Designing a nanobody against the molybdopterin synthase sulfur carrier subunit

The target is the molybdopterin synthase sulfur carrier subunit from core chlorophytes: MVDVTVLFFARSRELSGTSEARISLQPGSTTKTLMQQLLSQYPQLEELQGNFVFSLNQEYLGVDEEQQLKSGDEVAVIPPISGG

The starting nanobody, numbered sequentially along its chain: QVQLVESGGGLVQPGGSLRLSCAASGSISRLDAMGWYRQAPGEQRESVASMDFFGNTKYADSVKGRFTISRDNAKNTVALQMNSLKPEDTAVYYCHALRYGRDGDYHYWGQGTQVTVSS

In silico complex, binder last:
């Protein structure tokens, strides 16, 4: 199993109901696999309509960028800023 | 350490324009948002405009349509084009940057630049 830490910031924290989650994935899983699992476990993230991005170990990923995950990786869910 | 350096403030007549600039430097590779706050004497510091890494913006109602924020992510710079300036815009303007963190968010501030709108 690949164990990653997911951090939820800003609106994604509100929508997920937590600041942090530990997610276990099959070996060979990628950031796209993680995205699908997060949307399944936290369906309210669909409110962001795919407008959130990942940061993998503090580096932004592009919208179509896919990276393999390894245990100990830290993935942040970063939504767009919104009006206030 | 992140350092923010502002420039572009000054004295201008009502209806005039100014462009503020801010450059971030230091050992940080990711700033999740950059923007501008302002504070007039005796008032609370208020958000004026901000932009996240992806170009989404947020403006105070009092400046919408008059101020435009822009950001260059490669250079870690942010600018504020201020048009149709009013005496009410007189304040010290502070560059601001935000980085989300596991143990709390990090806020970085510049030293401030004075904008005075007066005849």
């Amino acid at each position: 199993m690949v164990d990653v830490t997911v951090l939820f910031f800003a609106r994604s924290r509100e929508l997920s109901g937590t600041s942090e989650a530990r997610i276990s994935l099959q070996p060979g899983s990628t950031t796209k696999t993680l995205m699908q699992q997060l949307l399944s476990q936290y369906p309210q993230l669909e409110e962001l309509q795919g407008n959130f991005v990942f940061s993998l170990n503090q580096e932004y990923l592009g919208v179509d960028e896919e990276q393999q995950l390894k245990s100990g990786d830290e993935v942040a869910v970063i939504p767009p800023i919104s009006g206030g | 350490q992140v350092q923010l350096v502002e420039s572009g403030g000054g004295l201008v007549q009502p209806g005039g324009s100014l462009r503020l600039s801010c450059a971030a430097s230091g050992s940080i590779s990711r700033l999740d948002a950059m923007g501008w706050y302002r504070q007039a004497p005796g008032e609370q510091r208020e958000s004026v405009a901000s932009m996240d890494f992806f170009g989404n913006t947020k403006y105070a109602d009092s400046v919408k349509g008059r101020f435009t924020i822009s950001r260059d992510n490669a250079k870690n710079t942010v600018a504020l084009q201020m048009n149709s300036l009013k005496p009410e815009d007189t304040a010290v303007y502070y560059c601001h940057a935000l980085r989300y963190g596991r143990d709390g968010d990090y806020h970085y501030w510049g030293q401030g630049t004075q904008v005075t709108v007066s005849s």

All structures and binding outcomes here are computed predictions, not experimental measurements.

Trial 1. Problem: Is this binder improved by R30->S in CDR1? Solution: It appears not; predicted binding worsens. The arginine rests against target Y60, whereas serine only grazes target Q58 and Y60. Binder R99 also loses its hydrogen bond to target Q58. Serine probably offers too little nonpolar surface to the tyrosine ring, and the starting design remains the current lead.

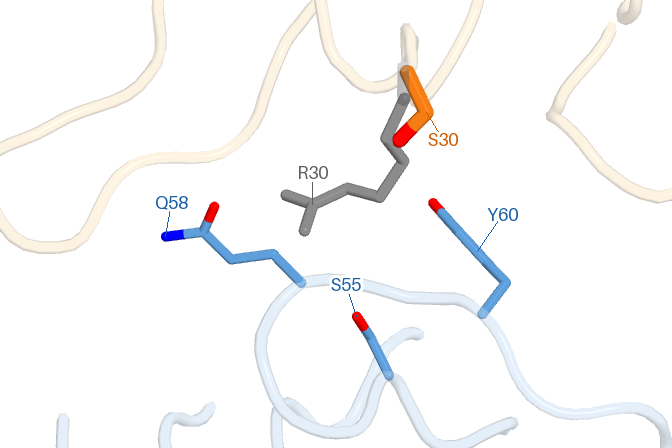
R30->S near target S55, Q58 and Y60, with the old side chain gray, the new one orange and target residues blue. The close-ups each come from a single predicted structure, whose polar contacts are dashed; the discussion ignores those that don't recur across predictions.

Trial 2. Problem: Which better describes the CDR2 variant M51->Y: a stronger binder than the current lead, or a weaker one? Solution: A weaker one, by prediction. The methionine only brushes target I81, and with tyrosine the binder cannot be placed reliably on the target. So faint a contact does not explain the setback. M51 stays.

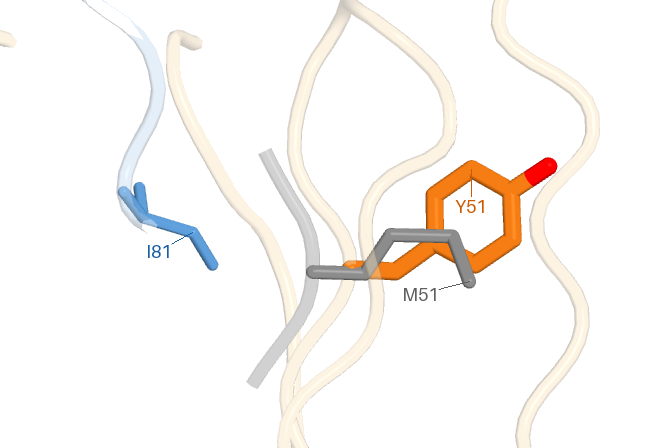
M51->Y beside target I81.

Trial 3. Problem: Does R30->V in CDR1 confer improved recognition of the target? Solution: No; predicted recognition is about the same. Valine lies against target Y60, as arginine does. Together with the serine result, this suggests that nonpolar contact with the ring matters more here than positive charge. The current lead keeps R30.

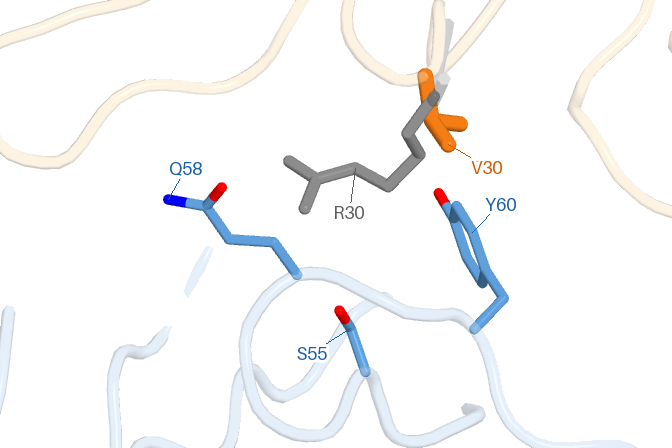
R30->V with target S55, Q58 and Y60.

Trial 4. Problem: If Y100->M were made in CDR3, would you call the result a stronger or weaker binder? Solution: Stronger, as modelled. Tyrosine contacts target F9, A10 and I78; methionine keeps F9 and I78 and trades A10 for I81. Its flexible, nonpolar chain may fit this hydrophobic patch better than a rigid ring. New hydrogen bonds join the backbones of binder R30 and target Q58, the binder L31 backbone and target Y60, and binder D52 and the target S82 backbone. Meanwhile, binder D52, F54 and K58 lose packing against target I81, Y60 and G83, respectively. This variant becomes the current lead.

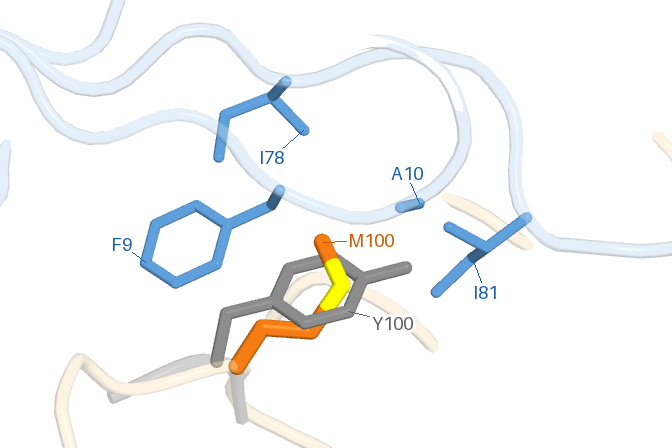
Y100->M among target F9, A10, I78 and I81.

Trial 5. Problem: Is the binder improved by D32->I in CDR1? Solution: It appears not; predicted binding worsens sharply. The aspartate hydrogen-bonds to target Y60, and the variant has no dependable binding position. An isoleucine side chain cannot form hydrogen bonds, which plausibly removes an anchor. D32 stays.

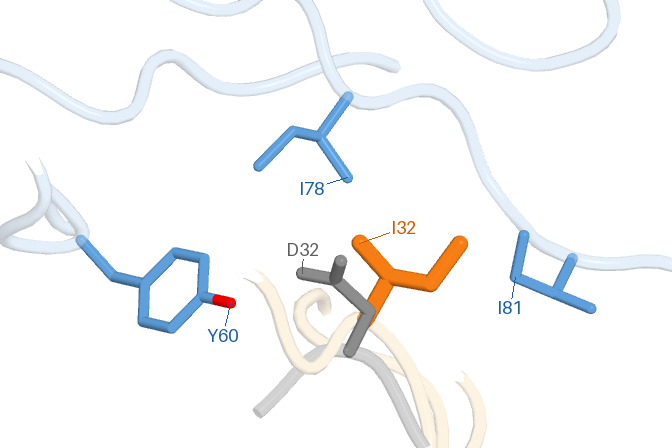
D32->I with target Y60, I78 and I81.

Trial 6. Problem: Which better describes S29->D/D52->R, in CDR1 and CDR2: a stronger binder than the current lead, or a weaker one? Solution: A far weaker one is predicted. Binder S29 only skims target Q58, but binder D52 hydrogen-bonds to the backbone of target I81 and S82. After the swaps, no convincing complex emerges. Arginine cannot replace aspartate as a hydrogen-bond acceptor, making it the likelier culprit, though neither swap is tested alone. Both are dropped.

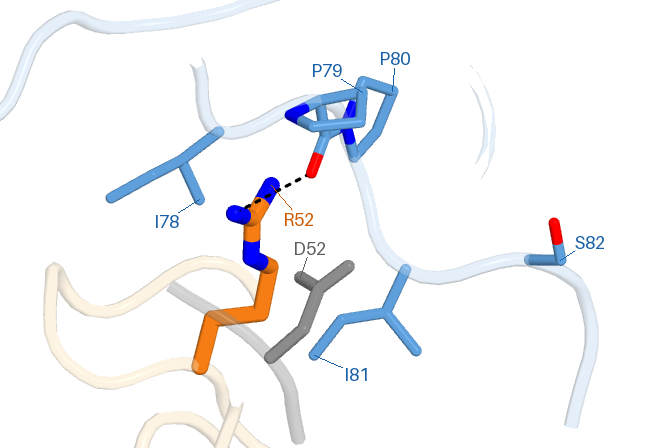
D52->R with target I78, P79, P80, I81 and S82.

Trial 7. Problem: Does L31->A/L98->D, in CDR1 and CDR3, confer improved recognition? Solution: No, computed recognition worsens greatly. Binder L31 bonds to target Y60 through its backbone, and binder L98 hardly reaches target I81; the variant's placement is uncertain. Alanine retains the backbone groups, so these contacts do not readily explain the loss. One or both leucines may support the binder's own loops, and both are kept.

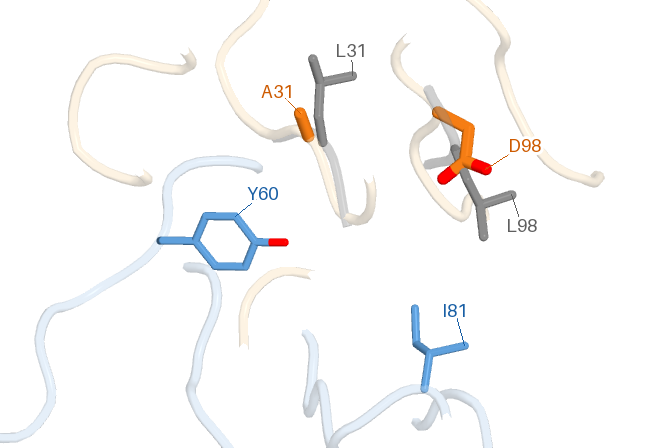
L31->A/L98->D near target Y60 and I81.

Trial 8. Problem: If D32->W were made in CDR1, would you expect a stronger or weaker binder? Solution: Much weaker, by prediction. With the aspartate that bonds to target Y60 replaced, the binder again finds no clear seat. Both tryptophan and isoleucine fare badly, suggesting that hydrophobic bulk cannot substitute for this polar interaction. The swap is discarded.

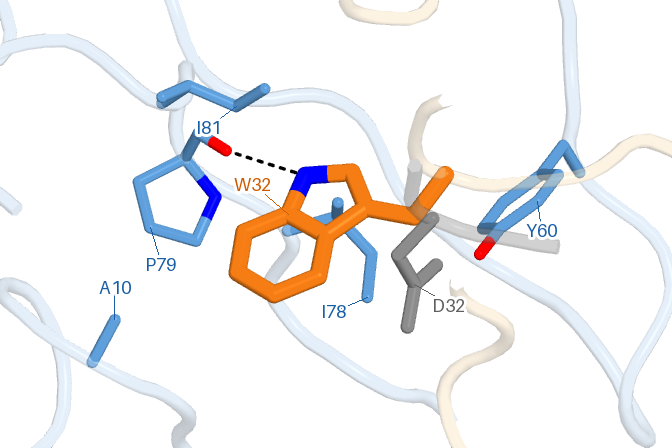
D32->W with target A10, Y60, I78, P79 and I81.

Trial 9. Problem: Is the binder improved by R102->L in CDR3? Solution: It appears not; modelled binding worsens. Arginine both leans on target L7 and forms a salt bridge with target E20. Leucine keeps the L7 contact and adds target S19, but that packing apparently cannot repay the lost charge pair. R102 stays.

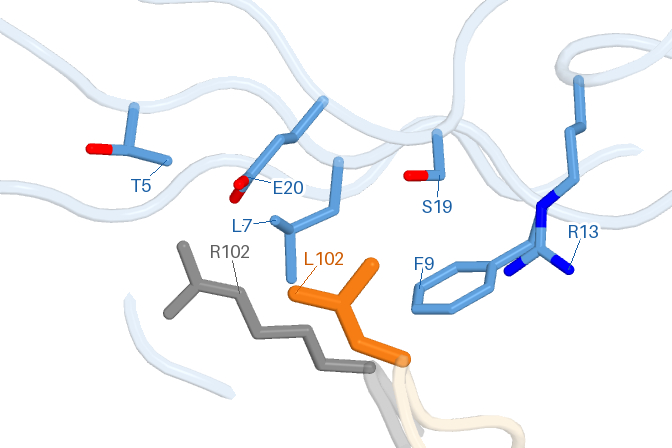
R102->L with target T5, L7, F9, R13, S19 and E20.

Trial 10. Problem: Which better describes I28->T/L98->M, in CDR1 and CDR3: a stronger binder than the current lead, or a weaker one? Solution: A stronger binder, as predicted. Binder position 28 gives up a marginal touch on target E59, while position 98 still only brushes target I81. Elsewhere, binder D52 regains packing against target I81, and binder R102 recovers a salt bridge with target E74. The benefit may therefore be indirect, and it cannot be assigned to either swap. Both enter the current lead.

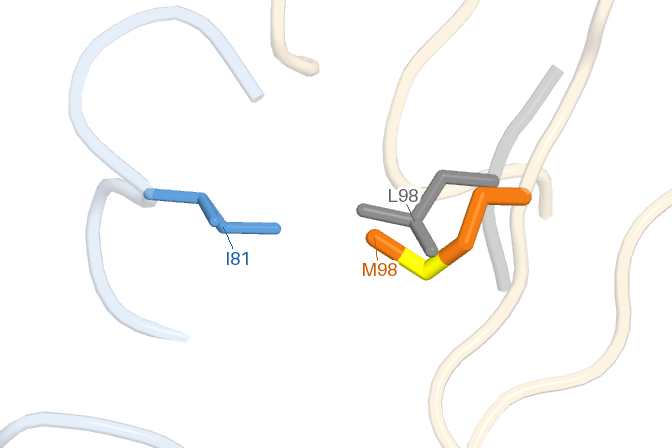
L98->M beside target I81.

Trial 11. Problem: Does F53->I in CDR2 confer improved recognition? Solution: Yes, predicted recognition improves. Phenylalanine sits against target V53 and Y60, while isoleucine retains only Y60. A smaller, branched side chain may fit more comfortably beside that ring, but the contacts alone do not explain the gain. The swap is carried forward.

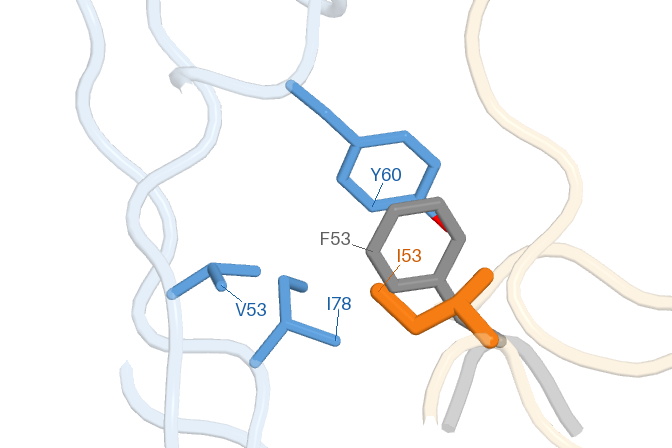
F53->I with target V53, Y60 and I78.

Trial 12. Problem: If S50->Y were made in CDR2, would you call the result a stronger or weaker binder? Solution: Weaker, as computed. Serine lightly touches target S82. Tyrosine reaches target G83, but binder D52 loses its hydrogen bond to the target S82 backbone. The large ring may nudge the target's tail out of position, and the current lead keeps S50.

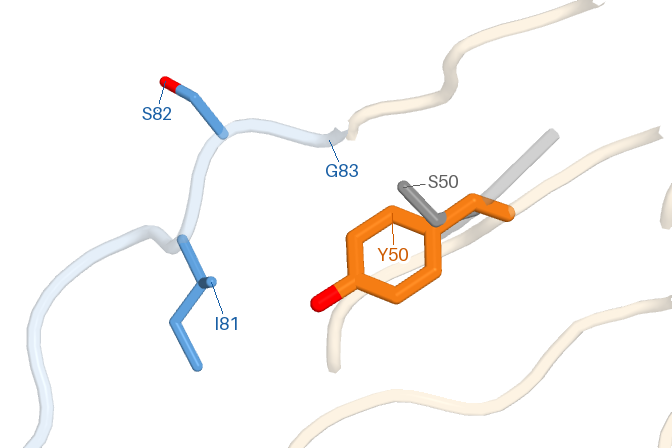
S50->Y near target I81, S82 and G83.

Trial 13. Problem: Is the binder improved by D52->T in CDR2? Solution: It appears not; predicted binding falls steeply. Threonine still contacts target I81 but loses both of aspartate's hydrogen bonds to the backbone of target I81 and S82. Binder R30 also loses its bond to target Q58, and binder M100 leaves target I78, although binder S29 gains a bond to target E59. This single swap suggests that the carboxylate holds the target's tail in a way one hydroxyl cannot. D52 stays.

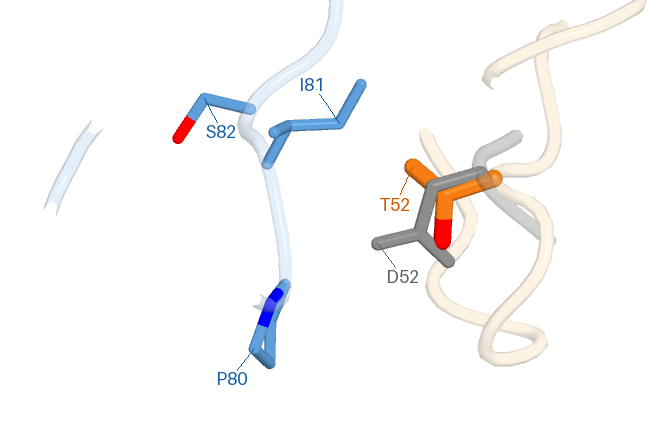
D52->T with target P80, I81 and S82.

Trial 14. Problem: Which better describes L31->F/F54->R, in CDR1 and CDR2: a stronger binder than the current lead, or a weaker one? Solution: A much weaker one, by prediction. Binder position 31 keeps its backbone bond to target Y60. Binder F54 nestles among target N51, F52, V53, P79 and P80, whereas arginine keeps only N51 and V53 and bonds to the target G50 backbone. Binder I53 gains contact with target V53, but binder D52 loses its bond to target S82, and binder M100 loses target I78 and I81. A charged chain probably suits this largely nonpolar site poorly, though L31->F may share the blame. Neither swap is kept.

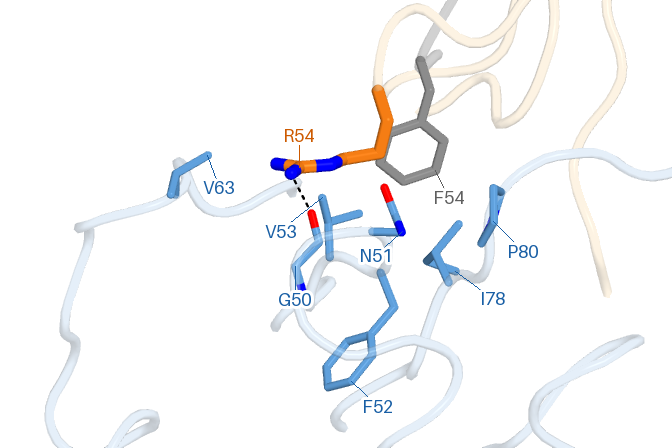
F54->R with target G50, N51, F52, V53, V63, I78 and P80.

Trial 15. Problem: Does D52->Y/I53->L in CDR2 confer improved recognition? Solution: No, modelled recognition is far worse. In the current lead, binder D52 bonds to the target's tail and binder I53 rests on target Y60; the variant yields no trustworthy arrangement. Losing aspartate is the likelier cause, given trial 13, but leucine's effect cannot be separated. The current lead stands.

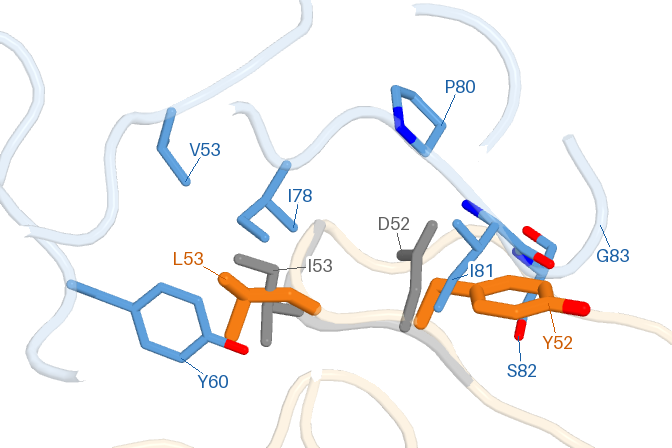
D52->Y/I53->L laid onto the earlier design's pose, with target V53, Y60, I78, P80, I81, S82 and G83.

Trial 16. Problem: If D32->N were made in CDR1, would you expect a stronger or weaker binder? Solution: Far weaker, as predicted. In the current lead, aspartate bonds to target Y60 through both backbone and side chain and presses against target I78. Asparagine merely grazes target Y60, I78 and I81. Binder R30 shifts its hydrogen bond from target Q58 to S55, binder D52 loses its bond to target S82, and binder M100 loses target I78. Since asparagine is nearly the same size, the charged carboxylate itself seems to matter. D32 is retained.

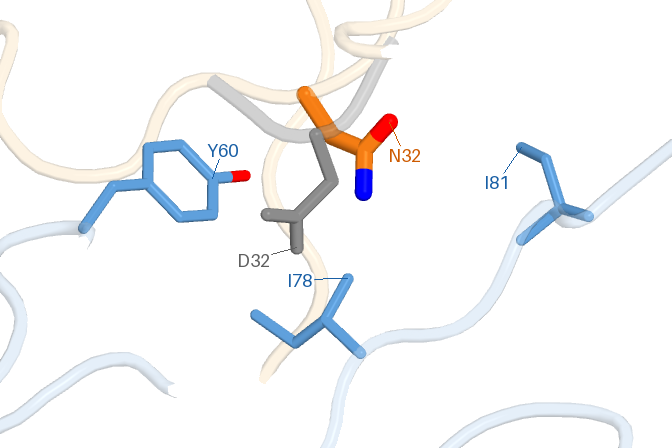
D32->N with target Y60, I78 and I81.

Trial 17. Problem: Is the binder improved by F54->Y/R99->Q, in CDR2 and CDR3? Solution: It appears not; computed binding worsens. Tyrosine adds hydrogen bonds to the backbone of target V53 and I78 and still packs against target V53, P79 and P80, but gives up N51 and F52. Glutamine turns a faint touch on target Q58 into a hydrogen bond. The new bonds may not repay the lost packing and the cost of stripping water from polar groups, though neither swap is isolated. Both are dropped.

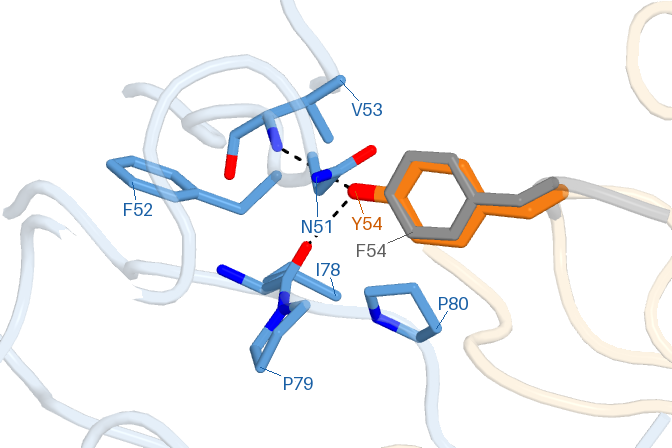
F54->Y among target N51, F52, V53, I78, P79 and P80.

Trial 18. Problem: Which better describes the CDR2 variant N56->D: a stronger binder than the current lead, or a weaker one? Solution: A weaker one is expected. Asparagine skims target P80, S82 and G83, and aspartate skims only the first two. These slight contacts do not explain the result, though another negative charge near binder D52 could be unfavorable. N56 stays.

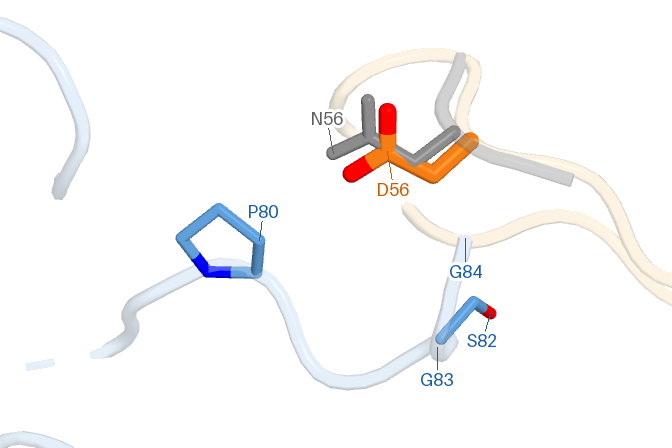
N56->D near target P80, S82, G83 and G84.

The best design overall comes from trial 11, carries I28->T/F53->I/L98->M/Y100->M, and is predicted to bind far better than the start, with a confidently modelled interface.

Its sequence: QVQLVESGGGLVQPGGSLRLSCAASGSTSRLDAMGWYRQAPGEQRESVASMDIFGNTKYADSVKGRFTISRDNAKNTVALQMNSLKPEDTAVYYCHAMRMGRDGDYHYWGQGTQVTVSS

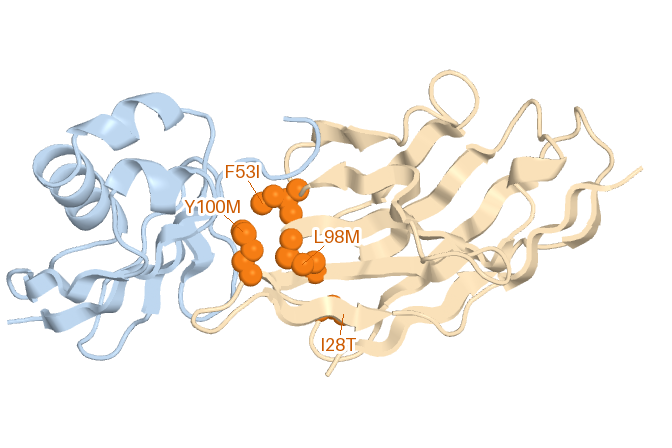
The whole final complex, with the target pale blue, the binder pale orange and side chains that differ from the start as orange spheres.

Against this target, the predictions favor two aspartate anchors on the binder. D32 hydrogen-bonds to target Y60, and D52 to the backbone of target I81 and S82. Every variant replacing either one fares far worse, even the conservative D32->N.

Around these anchors, they favor well-fitted nonpolar side chains: methionine at binder position 100 against target F9, I78 and I81, isoleucine at binder position 53 against target Y60, and probably phenylalanine at binder position 54, among target N51, F52, V53, P79 and P80. Binder position 102 does better with arginine, which pairs with target E20 and E74, than with leucine. Binder position 30 accepts arginine or valine against target Y60, while binder L31 contributes a backbone bond. Binder T28 and M98 are supported only as a pair.

The predictions argue against serine at binder position 30, tyrosine at 50 or 51, and aspartate at 56. They also caution against accepting a new contact at the expense of the aspartates' hydrogen bonds or the nonpolar packing around them.